User: My target is a PqqD family chaperone of lasso peptide biosynthesis, from Cohnella: MEAWGDTAVAIDAGCAIWRREGCLASEMRGETILFSLGSGKYYNLGVVGGRIWELLEAPRGALDLTDALTAEFDVERERCARQVDGFLRMLLREALIEVRPA

My starting design is an antibody Fv: VH: EVKLEESGGGLVQPGGSMKLSCVASGITFENYYMSWVRQSPEKGLEWVAEIGLDWEGGATHYAASVKGRFTISRDDSKSSVYLQMNNLRPEDTGIYYCTTIKLFGPGMSYWGQGTSLTVSS VL: DIVLTQSPASLAVSLGQRATISCRASESVKEGSDNYLNWFQQRPGQPPKLLIYAASRLKSGVPARFSGSGSGTDFSLNIHPMEEDDTAMYFCQQDKSSVYTFGGGTKLEIK

Structure prediction before any mutation:
Amino acid sequence: MEAWGDTAVAIDAGCAIWRREGCLASEMRGETILFSLGSGKYYNLGVVGGRIWELLEAPRGALDLTDALTAEFDVERERCARQVDGFLRMLLREALIEVRPA
Amino acid sequence: EVKLEESGGGLVQPGGSMKLSCVASGITFENYYMSWVRQSPEKGLEWVAEIGLDWEGGATHYAASVKGRFTISRDDSKSSVYLQMNNLRPEDTGIYYCTTIKLFGPGMSYWGQGTSLTVSS
Amino acid sequence: DIVLTQSPASLAVSLGQRATISCRASESVKEGSDNYLNWFQQRPGQPPKLLIYAASRLKSGVPARFSGSGSGTDFSLNIHPMEEDDTAMYFCQQDKSSVYTFGGGTKLEIK
């Protein structure tokens, strides 16, 4: 897998991931739009990103997310895993999620 | 309905420059990786360049045959991807397709109709 | 770059019969349990259309008479039964590496 952007460090498979408080979510044409009350920023997560956000209502591992997405969408597993990792790292950078050791 | 529409092709002399454009509709453009693929009778289908998502850092990748001469860019506010082609050579002649790679989707799922480039003196 | 070699270059098949197109990669396109090998159809005057991804997974909306098989370096596209609308060029393509490559193509037509 090629790394996206500046870093290739993946979220540890043993970590639990869940939403931080302080976001409002809405759906528009199947896409999830987040608004962060803390930063005042909007995020268009799209359809699949919205599904990830939905799954993170409860703590999840990255492999749990990959399993769910490959069961629901037309995507190869290894590509999906890399894209989940990149997407989660974006959410973490934006302070929208938390990552904790299991 | 997903629609990709390329433009900007034509006839150009060796050493010249040309800029291709592709406008997308029917997709959330900011969640799509964008690529250019060209086709000629001599070389068949040949991937040229790819640009990633802006929120991922917008990484670009190029085929060795065009690296240093071609630059891919995107403007999500216009749902558009561009290919700036400099120092053109006769072997760059072909039909240039704009194609998408959906985030969390299979590879090149949507293709435009192509725009023709001829590099000849 | 991963070189993809298709065979045959041209194939004529009677209506209702089976068409088989082969693709061999110069190195493995497998990563984990997935094979990063796709098949495209290109009808005259049209852009390529994705038929199969991950070697054997049928793209949504593609008829079940198309199927793919293989692993590692050796792959096949099968069309059964052959129909009039299947007259086209067929290309394999790998997306394991960041430098995507295509096979040389196979022209398929009705005998």
């Amino acid at each position: 897998m090629e790394a996206w952007g500046d870093t290739a460090v993946a979220i540890d498979a043993g970590c639990a991931i869940w939403r931080r408080e302080g976001c409002l979510a809405s759906e528009m044409r199947g896409e999830t739009i987040l608004f962060s009350l803390g930063s005042g920023k909007y995020y268009n997560l799209g359809v699949v990103g919205g599904r990830i956000w939905e799954l993170l209502e409860a703590p999840r591992g990255a492999l749990d997310l990959t399993d769910a997405l490959t069961a629901e969408f037309d995507v190869e597993r290894e590509r999906c895993a890399r894209q989940v990792d990149g997407f989660l790292r974006m959410l973490l950078r934006e302070a929208l999620i938390e990552v904790r050791p299991a | 309905e997903v629609k990709l529409e390329e433009s900007g092709g034509g006839l150009v002399q060796p050493g010249g420059s040309m800029k291709l454009s592709c406008v997308a509709s029917g997709i959330t453009f900011e969640n799509y990786y964008m690529s250019w693929v060209r086709q000629s009778p001599e070389k068949g289908l040949e991937w040229v360049a790819e640009i990633g998502l802006d929120w991922e850092g917008g990484a670009t990748h190029y085929a060795a045959s065009v690296k240093g001469r071609f630059t891919i860019s995107r403007d999500d506010s216009k749902s558009s991807v561009y290919l700036q082609m400099n120092n053109l050579r006769p072997e760059d002649t072909g039909i240039y397709y704009c194609t998408t790679i959906k985030l969390f989707g299979p590879g090149m799922s949507y293709w435009g109709q192509g725009t023709s480039l001829t590099v000849s003196s | 770059d991963i070189v993809l070699t298709q065979s045959p270059a041209s194939l004529a098949v009677s209506l209702g019969q089976r068409a088989t197109i082969s693709c061999r990669a110069s190195e493995s396109v497998k990563e984990g349990s997935d094979n990063y090998l796709n098949w495209f159809q290109q009808r005259p005057g049209q852009p390529p259309k994705l038929l199969i991804y991950a070697a054997s997974r049928l793209k949504s909306g593609v008829p079940a008479r198309f199927s793919g098989s293989g692993s590692g370096t050796d792959f096949s596209l099968n069309i059964h039964p052959m129909e009039e609308d299947d007259t086209a060029m067929y290309f394999c393509q790998q997306d394991k590496s960041s430098v995507y490559t295509f096979g040389g193509g196979t022209k398929l037509e009705i005998k």

How does it sit on the target?

Reply: All structures and outcomes here are computed predictions, not measurements. Binder residues carry HC or LC for heavy or light chain, unprefixed residues are the target's, and numbering is sequential along each chain.

HC Phe104 in CDR-H3 sits in a largely hydrophobic pocket, with HC Leu103 against Gln83. HC Trp55 lies on Phe87 and Met90, and HC Thr28 hydrogen-bonds to Glu31. The light chain covers the charged stretch from Asp74 to Arg82, with salt bridges from LC Glu31 to Arg82 and LC Asp95 to Arg79. Each variant is compared with the template, the best design so far.

User: HC Tyr33 in CDR-H1 only grazes Trp4 and Gln83. True or false: HC Y33E would favor binding.

Reply: False; it is predicted to disfavor binding. The variant has no reliable pose, and such faint original contacts do not explain the loss.

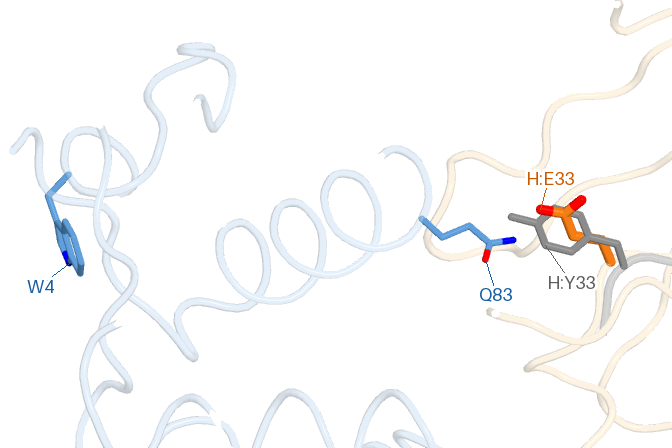
HC Y33E near Trp4 and Gln83, with the old side chain gray, the new one orange and target residues blue. Throughout, dashed lines are the polar contacts of just the one model drawn; the discussion ignores those that don't recur across predictions.

User: HC Phe104 touches Val48, Ile52, Leu69, Cys80, Gln83 and Val84, while HC Gly105 skims Asp74 to Glu76, Arg79 and Gln83. If the template acquires HC F104I + G105S, which way would binding move?

Reply: Downward, most likely, with no dependable pose. Isoleucine's branching near the backbone may fit the pocket poorly, or serine may crowd the loop; their effects are not separated.

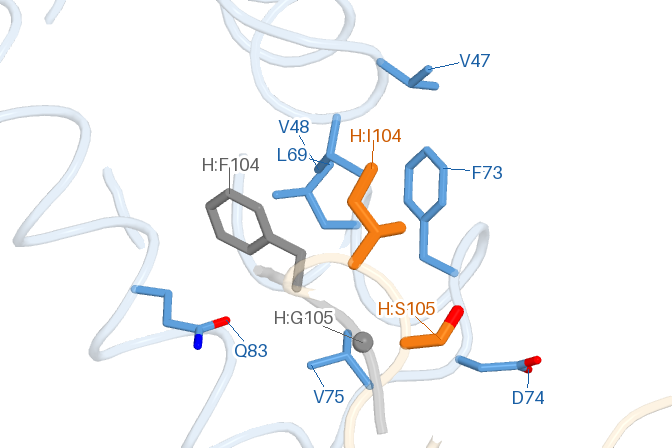
HC F104I + G105S laid onto the template's pose, near Val48, Leu69, Asp74 and Gln83.

User: LC Ala54 in CDR-L2 rests against Glu76. Classify LC A54H as affinity-enhancing, affinity-reducing or neutral.

Reply: Strongly affinity-reducing, by prediction. Its placement is uncertain, but a ring probably needs more room than alanine's methyl group has here.

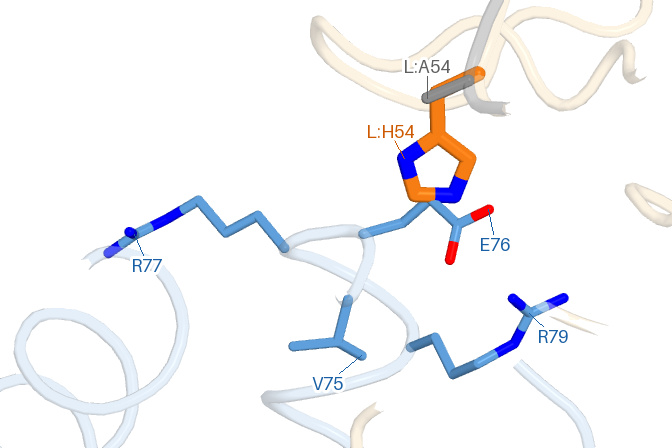
LC A54H laid onto the template's pose, beside Val75, Glu76 and Arg77.

User: LC Tyr36 in CDR-L1 lies against Glu76 and Arg79 and hydrogen-bonds to the backbone of Glu78 and Arg79. Would ordering LC Y36K give me a better binder?

Reply: No, a far worse one is predicted, without a settled pose. Lysine might seem suited to the nearby glutamates, but it likely cannot replace tyrosine's flat ring and precisely held hydroxyl.

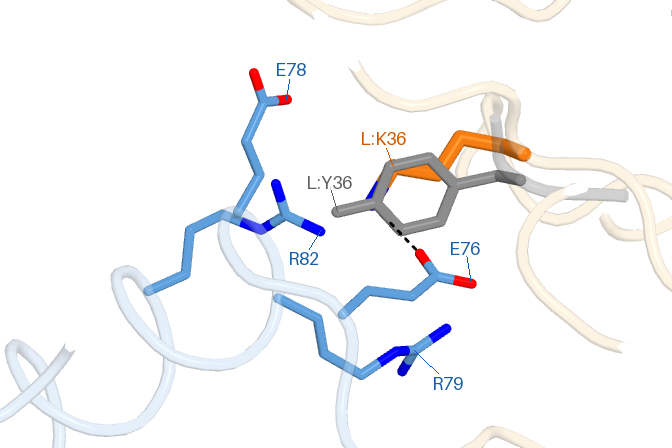
LC Y36K among Glu76, Glu78, Arg79 and Arg82.

User: HC F104I + LC Y36K changes both the pocket residue and that backbone-binding tyrosine. Does it give better affinity than the template?

Reply: No, much poorer predicted affinity, and no trustworthy pose. The lysine could account for this alone, so the variant says little about isoleucine.

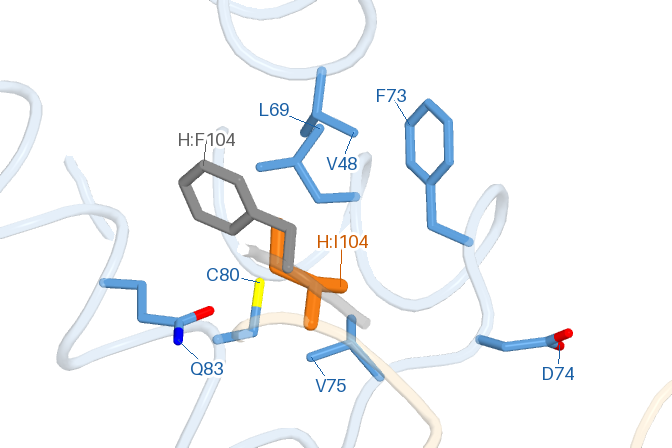
HC F104I laid onto the template's pose, near Val48, Leu69, Phe73 and Cys80.

User: True or false: HC F104V + LC Y36K, replacing the same rings in the pocket and against Glu76 and Arg79, would favor binding.

Reply: False; it is expected to disfavor binding heavily. No clear pose emerges. Valine may underfill the pocket, but the lysine again obscures its effect.

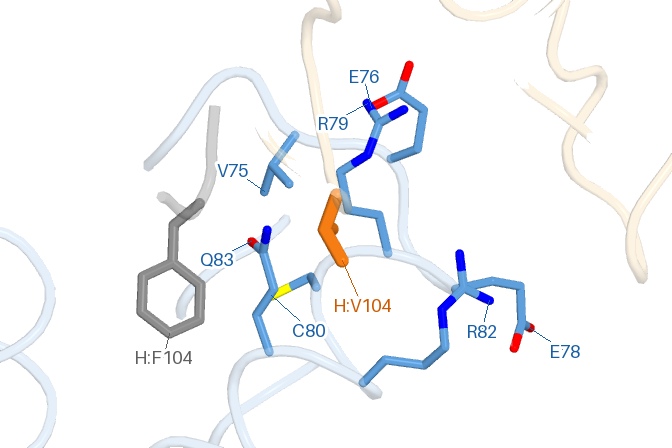
HC F104V laid onto the template's pose, with Val75, Cys80 and Gln83.

User: LC Tyr36 and LC Ala54 both touch Glu76. With LC Y36Q + A54L, where would binding go?

Reply: Sharply downward, most likely. The new contacts are unresolved. As with the earlier substitutions at these positions, losing the ring and crowding a small site are plausible causes.

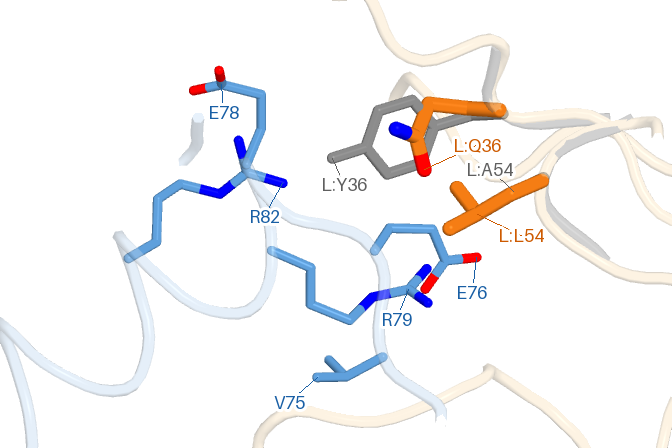
LC Y36Q + A54L laid onto the template's pose, around Glu76, Glu78 and Arg79.

User: HC Glu30 in CDR-H1 brushes Asn44. HC Trp55 in CDR-H2 covers Phe87 and Met90, its backbone hydrogen-bonding to Arg93. How would you classify HC E30V + W55M?

Reply: Strongly affinity-enhancing in the prediction, so this becomes the template. HC Met55 keeps Phe87 and Met90 and adds Leu45, while HC Val30 lightly touches Asn44 to Gly46. HC Asn31 gains a hydrogen bond to the Leu45 backbone, and HC Thr28 trades its Glu31 bond for packing against Gly46 and Val47. A flexible methionine and one less charge may let both loops settle closer, though neither substitution can be credited alone.

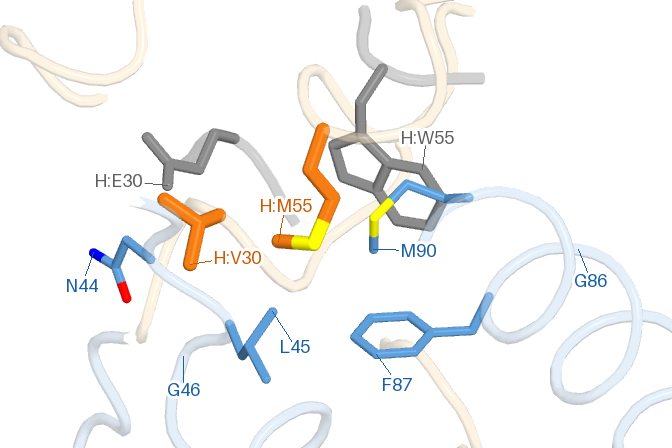
HC E30V + W55M with Asn44, Leu45, Phe87 and Met90.

User: LC Gly32 in CDR-L1 hardly reaches Glu78. Would ordering LC G32H get me a better binder?

Reply: No, a worse one is predicted. Histidine both leans on Glu78 and hydrogen-bonds to it, so the contacts do not explain the drop.

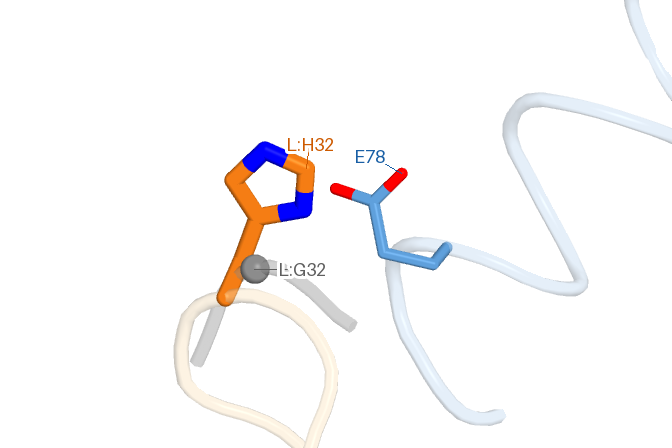
LC G32H beside Glu78.

User: HC Met55 contacts Leu45, Phe87 and Met90. LC Glu31 pairs with Arg82 but lies against the like-charged Glu78. Does HC M55V + LC E31H improve affinity?

Reply: No, computed affinity is far poorer, with no reliable pose. Valine may be too short to span the hydrophobic patch, and histidine probably gives up the salt bridge even if it eases repulsion.

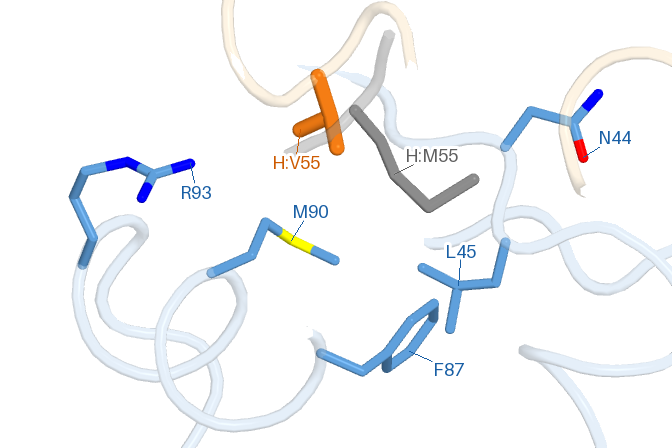
HC M55V laid onto the template's pose, near Leu45, Phe87 and Met90.

User: HC Phe104 now touches Phe73 along with its original pocket partners. True or false: HC F104L would favor binding.

Reply: True, by a large predicted margin, and it joins the template. HC Leu104 keeps Val48, Leu69, Phe73 and Cys80, and its backbone still hydrogen-bonds to Gln83. Packing with Ile52, Gln83 and Val84 drops away, HC Pro106 leaves Asp74, and HC Glu56 reaches Phe87. Leucine may fit with less strain, suggesting that shape matters more here than bulk.

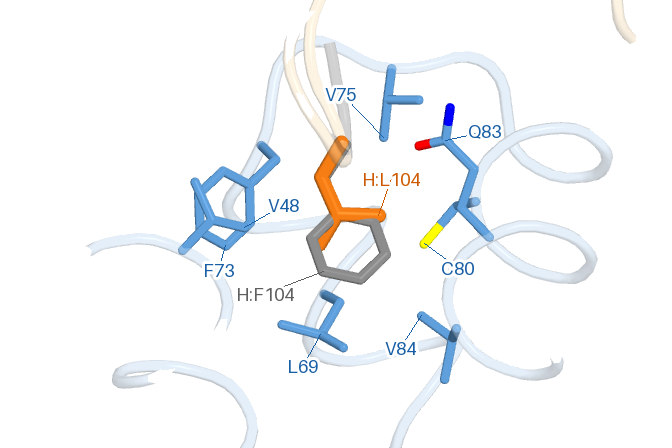
HC F104L among Val48, Leu69, Phe73, Cys80 and Gln83.

User: HC Asn31 rests on Gly46 and hydrogen-bonds to the backbone of Leu45, Val47 and Val48. LC Asp95 in CDR-L3 pairs with Arg79, close to Glu76. Which way would HC N31V + LC D95E move binding?

Reply: Far downward, most likely, leaving the pose undetermined. Valine's side chain cannot make those hydrogen bonds, and the longer glutamate may misalign the salt bridge; either could be responsible.

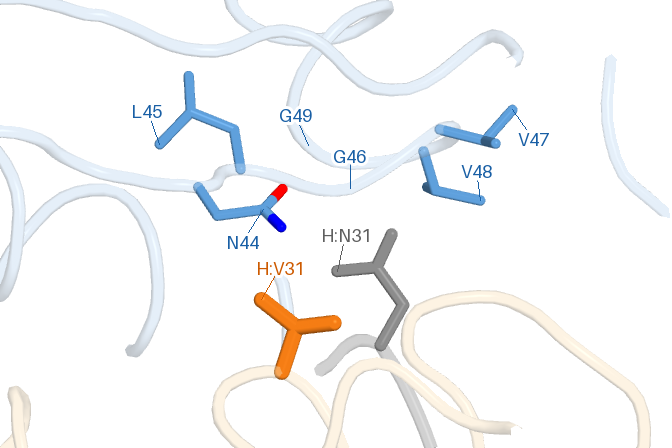
HC N31V along the stretch from Asn44 to Gly49.

User: HC Leu103 touches Val48 and Gln83, and LC Tyr36 still holds Glu76, Glu78 and Arg79. Classify HC L103S + LC Y36Q.

Reply: Predicted to be strongly affinity-reducing, with no convincing pose. Both substitutions put a smaller polar group where a large side chain packs, probably weakening two parts of the interface.

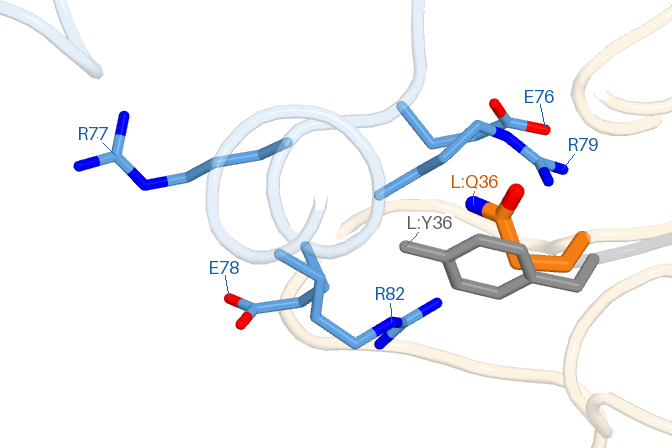
LC Y36Q laid onto the template's pose, near Glu76, Glu78 and Arg79.

User: LC Asn38 in CDR-L1 grazes Glu76, and the framework residue LC Tyr53 lies against Asp74. Would ordering LC N38L + Y53N give me a better binder?

Reply: No, a roughly equivalent one is expected, so the template stays. LC Leu38 has no steady target contact, and LC Asn53 only skims Asp74, Glu76 and Arg79. LC Tyr36 loses its Arg79 packing, while LC Arg57 gains a salt bridge to Asp74 and HC Asn31 a bond to the Gly49 backbone. These changes may cancel.

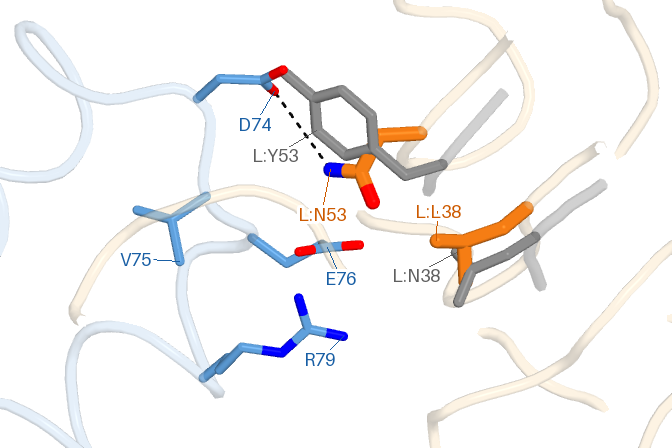
LC N38L + Y53N near Asp74, Glu76 and Arg79.

User: HC Thr28 in CDR-H1 sits against Glu31 and Gly46, and LC Gly32 just reaches Glu78. Does HC T28S + LC G32H give better affinity?

Reply: Yes, better predicted affinity, and both enter the template. HC Ser28 touches Glu31 and Val47, hydrogen-bonding to the former and to the latter's backbone. LC His32 rests on Glu78. HC Val30 now packs against Asn44, HC Asn31 adds the Gly49 backbone, and LC Asp34 takes over the Glu78 backbone bond from LC Tyr36. Since histidine alone is unfavorable on an earlier template, serine is the likelier contributor, but no variant isolates it.

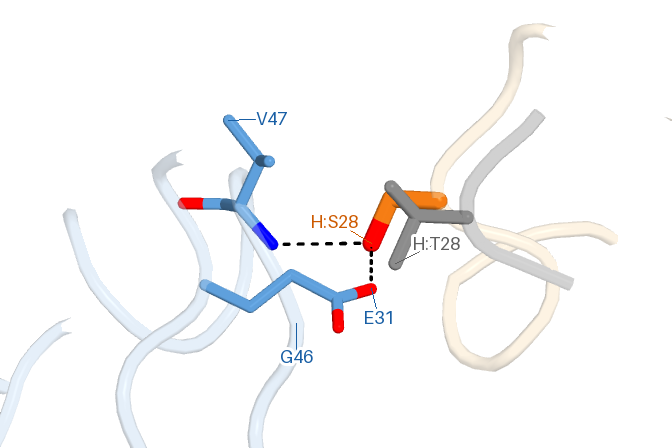
HC T28S with the target's Glu31, Gly46 and Val47.

User: HC Asn31 now bonds to the backbone of Leu45 and Val47 to Gly49, and HC Tyr33 leans on Gln83. True or false: HC N31K + Y33W would favor binding.

Reply: False; modelled binding falls steeply, and the pose is uncertain. Lysine probably cannot reproduce the compact amide's hydrogen bonds, and tryptophan may be too bulky.

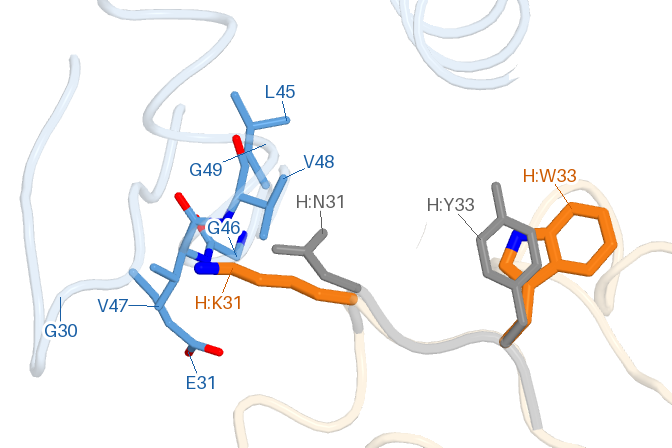
HC N31K + Y33W laid onto the template's pose, along Leu45 to Gly49.

User: HC Val30 touches Asn44. LC Asp34 in CDR-L1 touches Glu76 and hydrogen-bonds to the backbone of Arg77 and Glu78. Where would HC V30S + LC D34I take binding?

Reply: Downward, most likely. HC Ser30 bonds to the Asn44 backbone, and LC Ile34 lies against Glu76 and Glu78 without aspartate's hydrogen bonds. LC Tyr36 also loses its Arg79 backbone bond, and LC Ala54 leaves Glu76. These losses may outweigh gains such as a bond from LC Ser33 to Glu78.

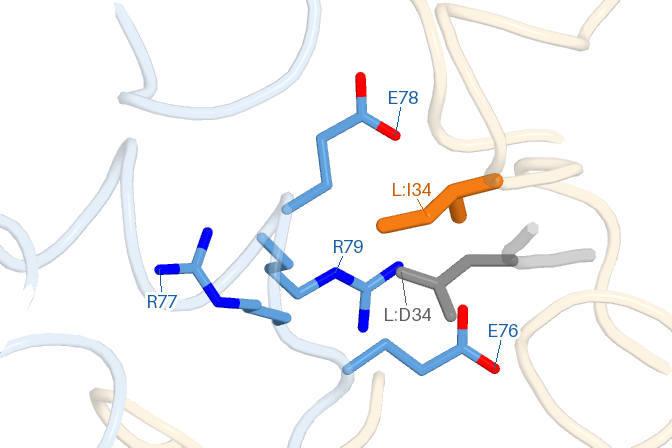
LC D34I beside the stretch from Glu76 to Arg79.

User: HC Ser28 bonds to Glu31 and Val47, and HC Leu104 sits among Val48, Leu69, Phe73 and Cys80. Would ordering HC S28R + L104F give me a better binder?

Reply: No, a much worse one is predicted, with no dependable pose. Phenylalanine reverses a large earlier gain, and arginine may not fit where serine does, despite the acidic Glu31 nearby.

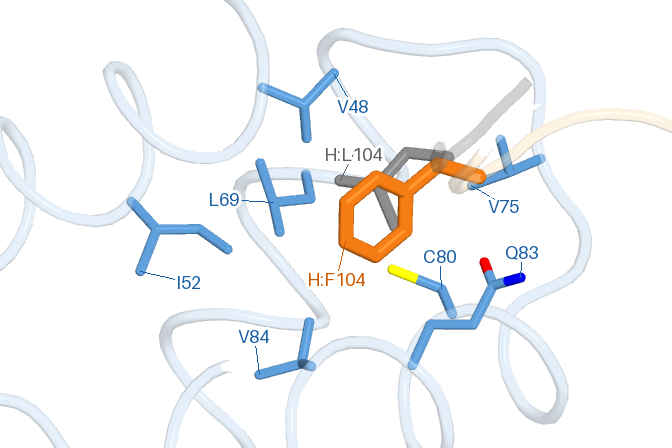
HC L104F among Val48, Ile52, Leu69, Cys80 and Val84.

User: Which design comes out best, and what does this target want?

Reply: The best carries HC T28S + E30V + W55M + F104L and LC G32H: VH: EVKLEESGGGLVQPGGSMKLSCVASGISFVNYYMSWVRQSPEKGLEWVAEIGLDMEGGATHYAASVKGRFTISRDDSKSSVYLQMNNLRPEDTGIYYCTTIKLLGPGMSYWGQGTSLTVSS VL: DIVLTQSPASLAVSLGQRATISCRASESVKEHSDNYLNWFQQRPGQPPKLLIYAASRLKSGVPARFSGSGSGTDFSLNIHPMEEDDTAMYFCQQDKSSVYTFGGGTKLEIK

It is predicted to bind far better than the starting design, with a confidently modelled interface.

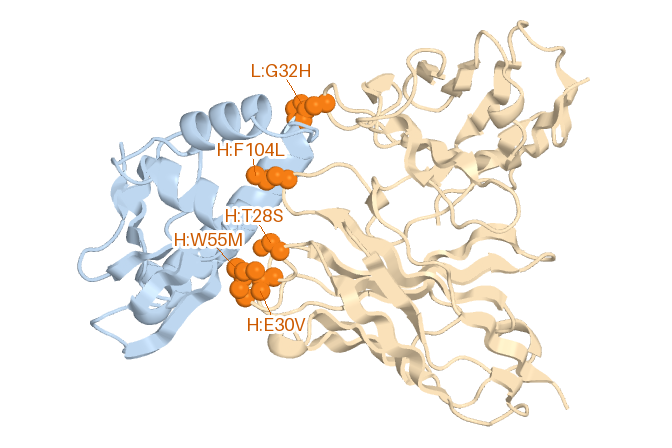
The final complex, with the target pale blue, the binder pale orange and side chains that differ from the start as orange spheres.

The predictions favor medium-sized hydrophobic side chains at two sites. Leucine at HC 104, in the pocket of Val48, Leu69, Phe73 and Cys80, is the only gain traced to a single substitution. Methionine at HC 55 spans Leu45, Phe87 and Met90. In CDR-H1, paired substitutions point to compact side chains: serine at HC 28, valine at HC 30, and asparagine at HC 31 to hydrogen-bond to the target's backbone.

Against the charged stretch, the predictions favor tyrosine at LC 36 and a small alanine at LC 54. Less directly, they support keeping LC Asp34 for backbone hydrogen bonds, and LC Glu31 and LC Asp95 opposite Arg82 and Arg79.

They argue against losing the ring at LC 36, adding bulk at LC 54 or placing glutamate at HC 33. Valine or isoleucine at HC 104, valine at HC 55, serine at HC 103 and replacements of HC Asn31 also look unfavorable, though each appears only alongside another substitution.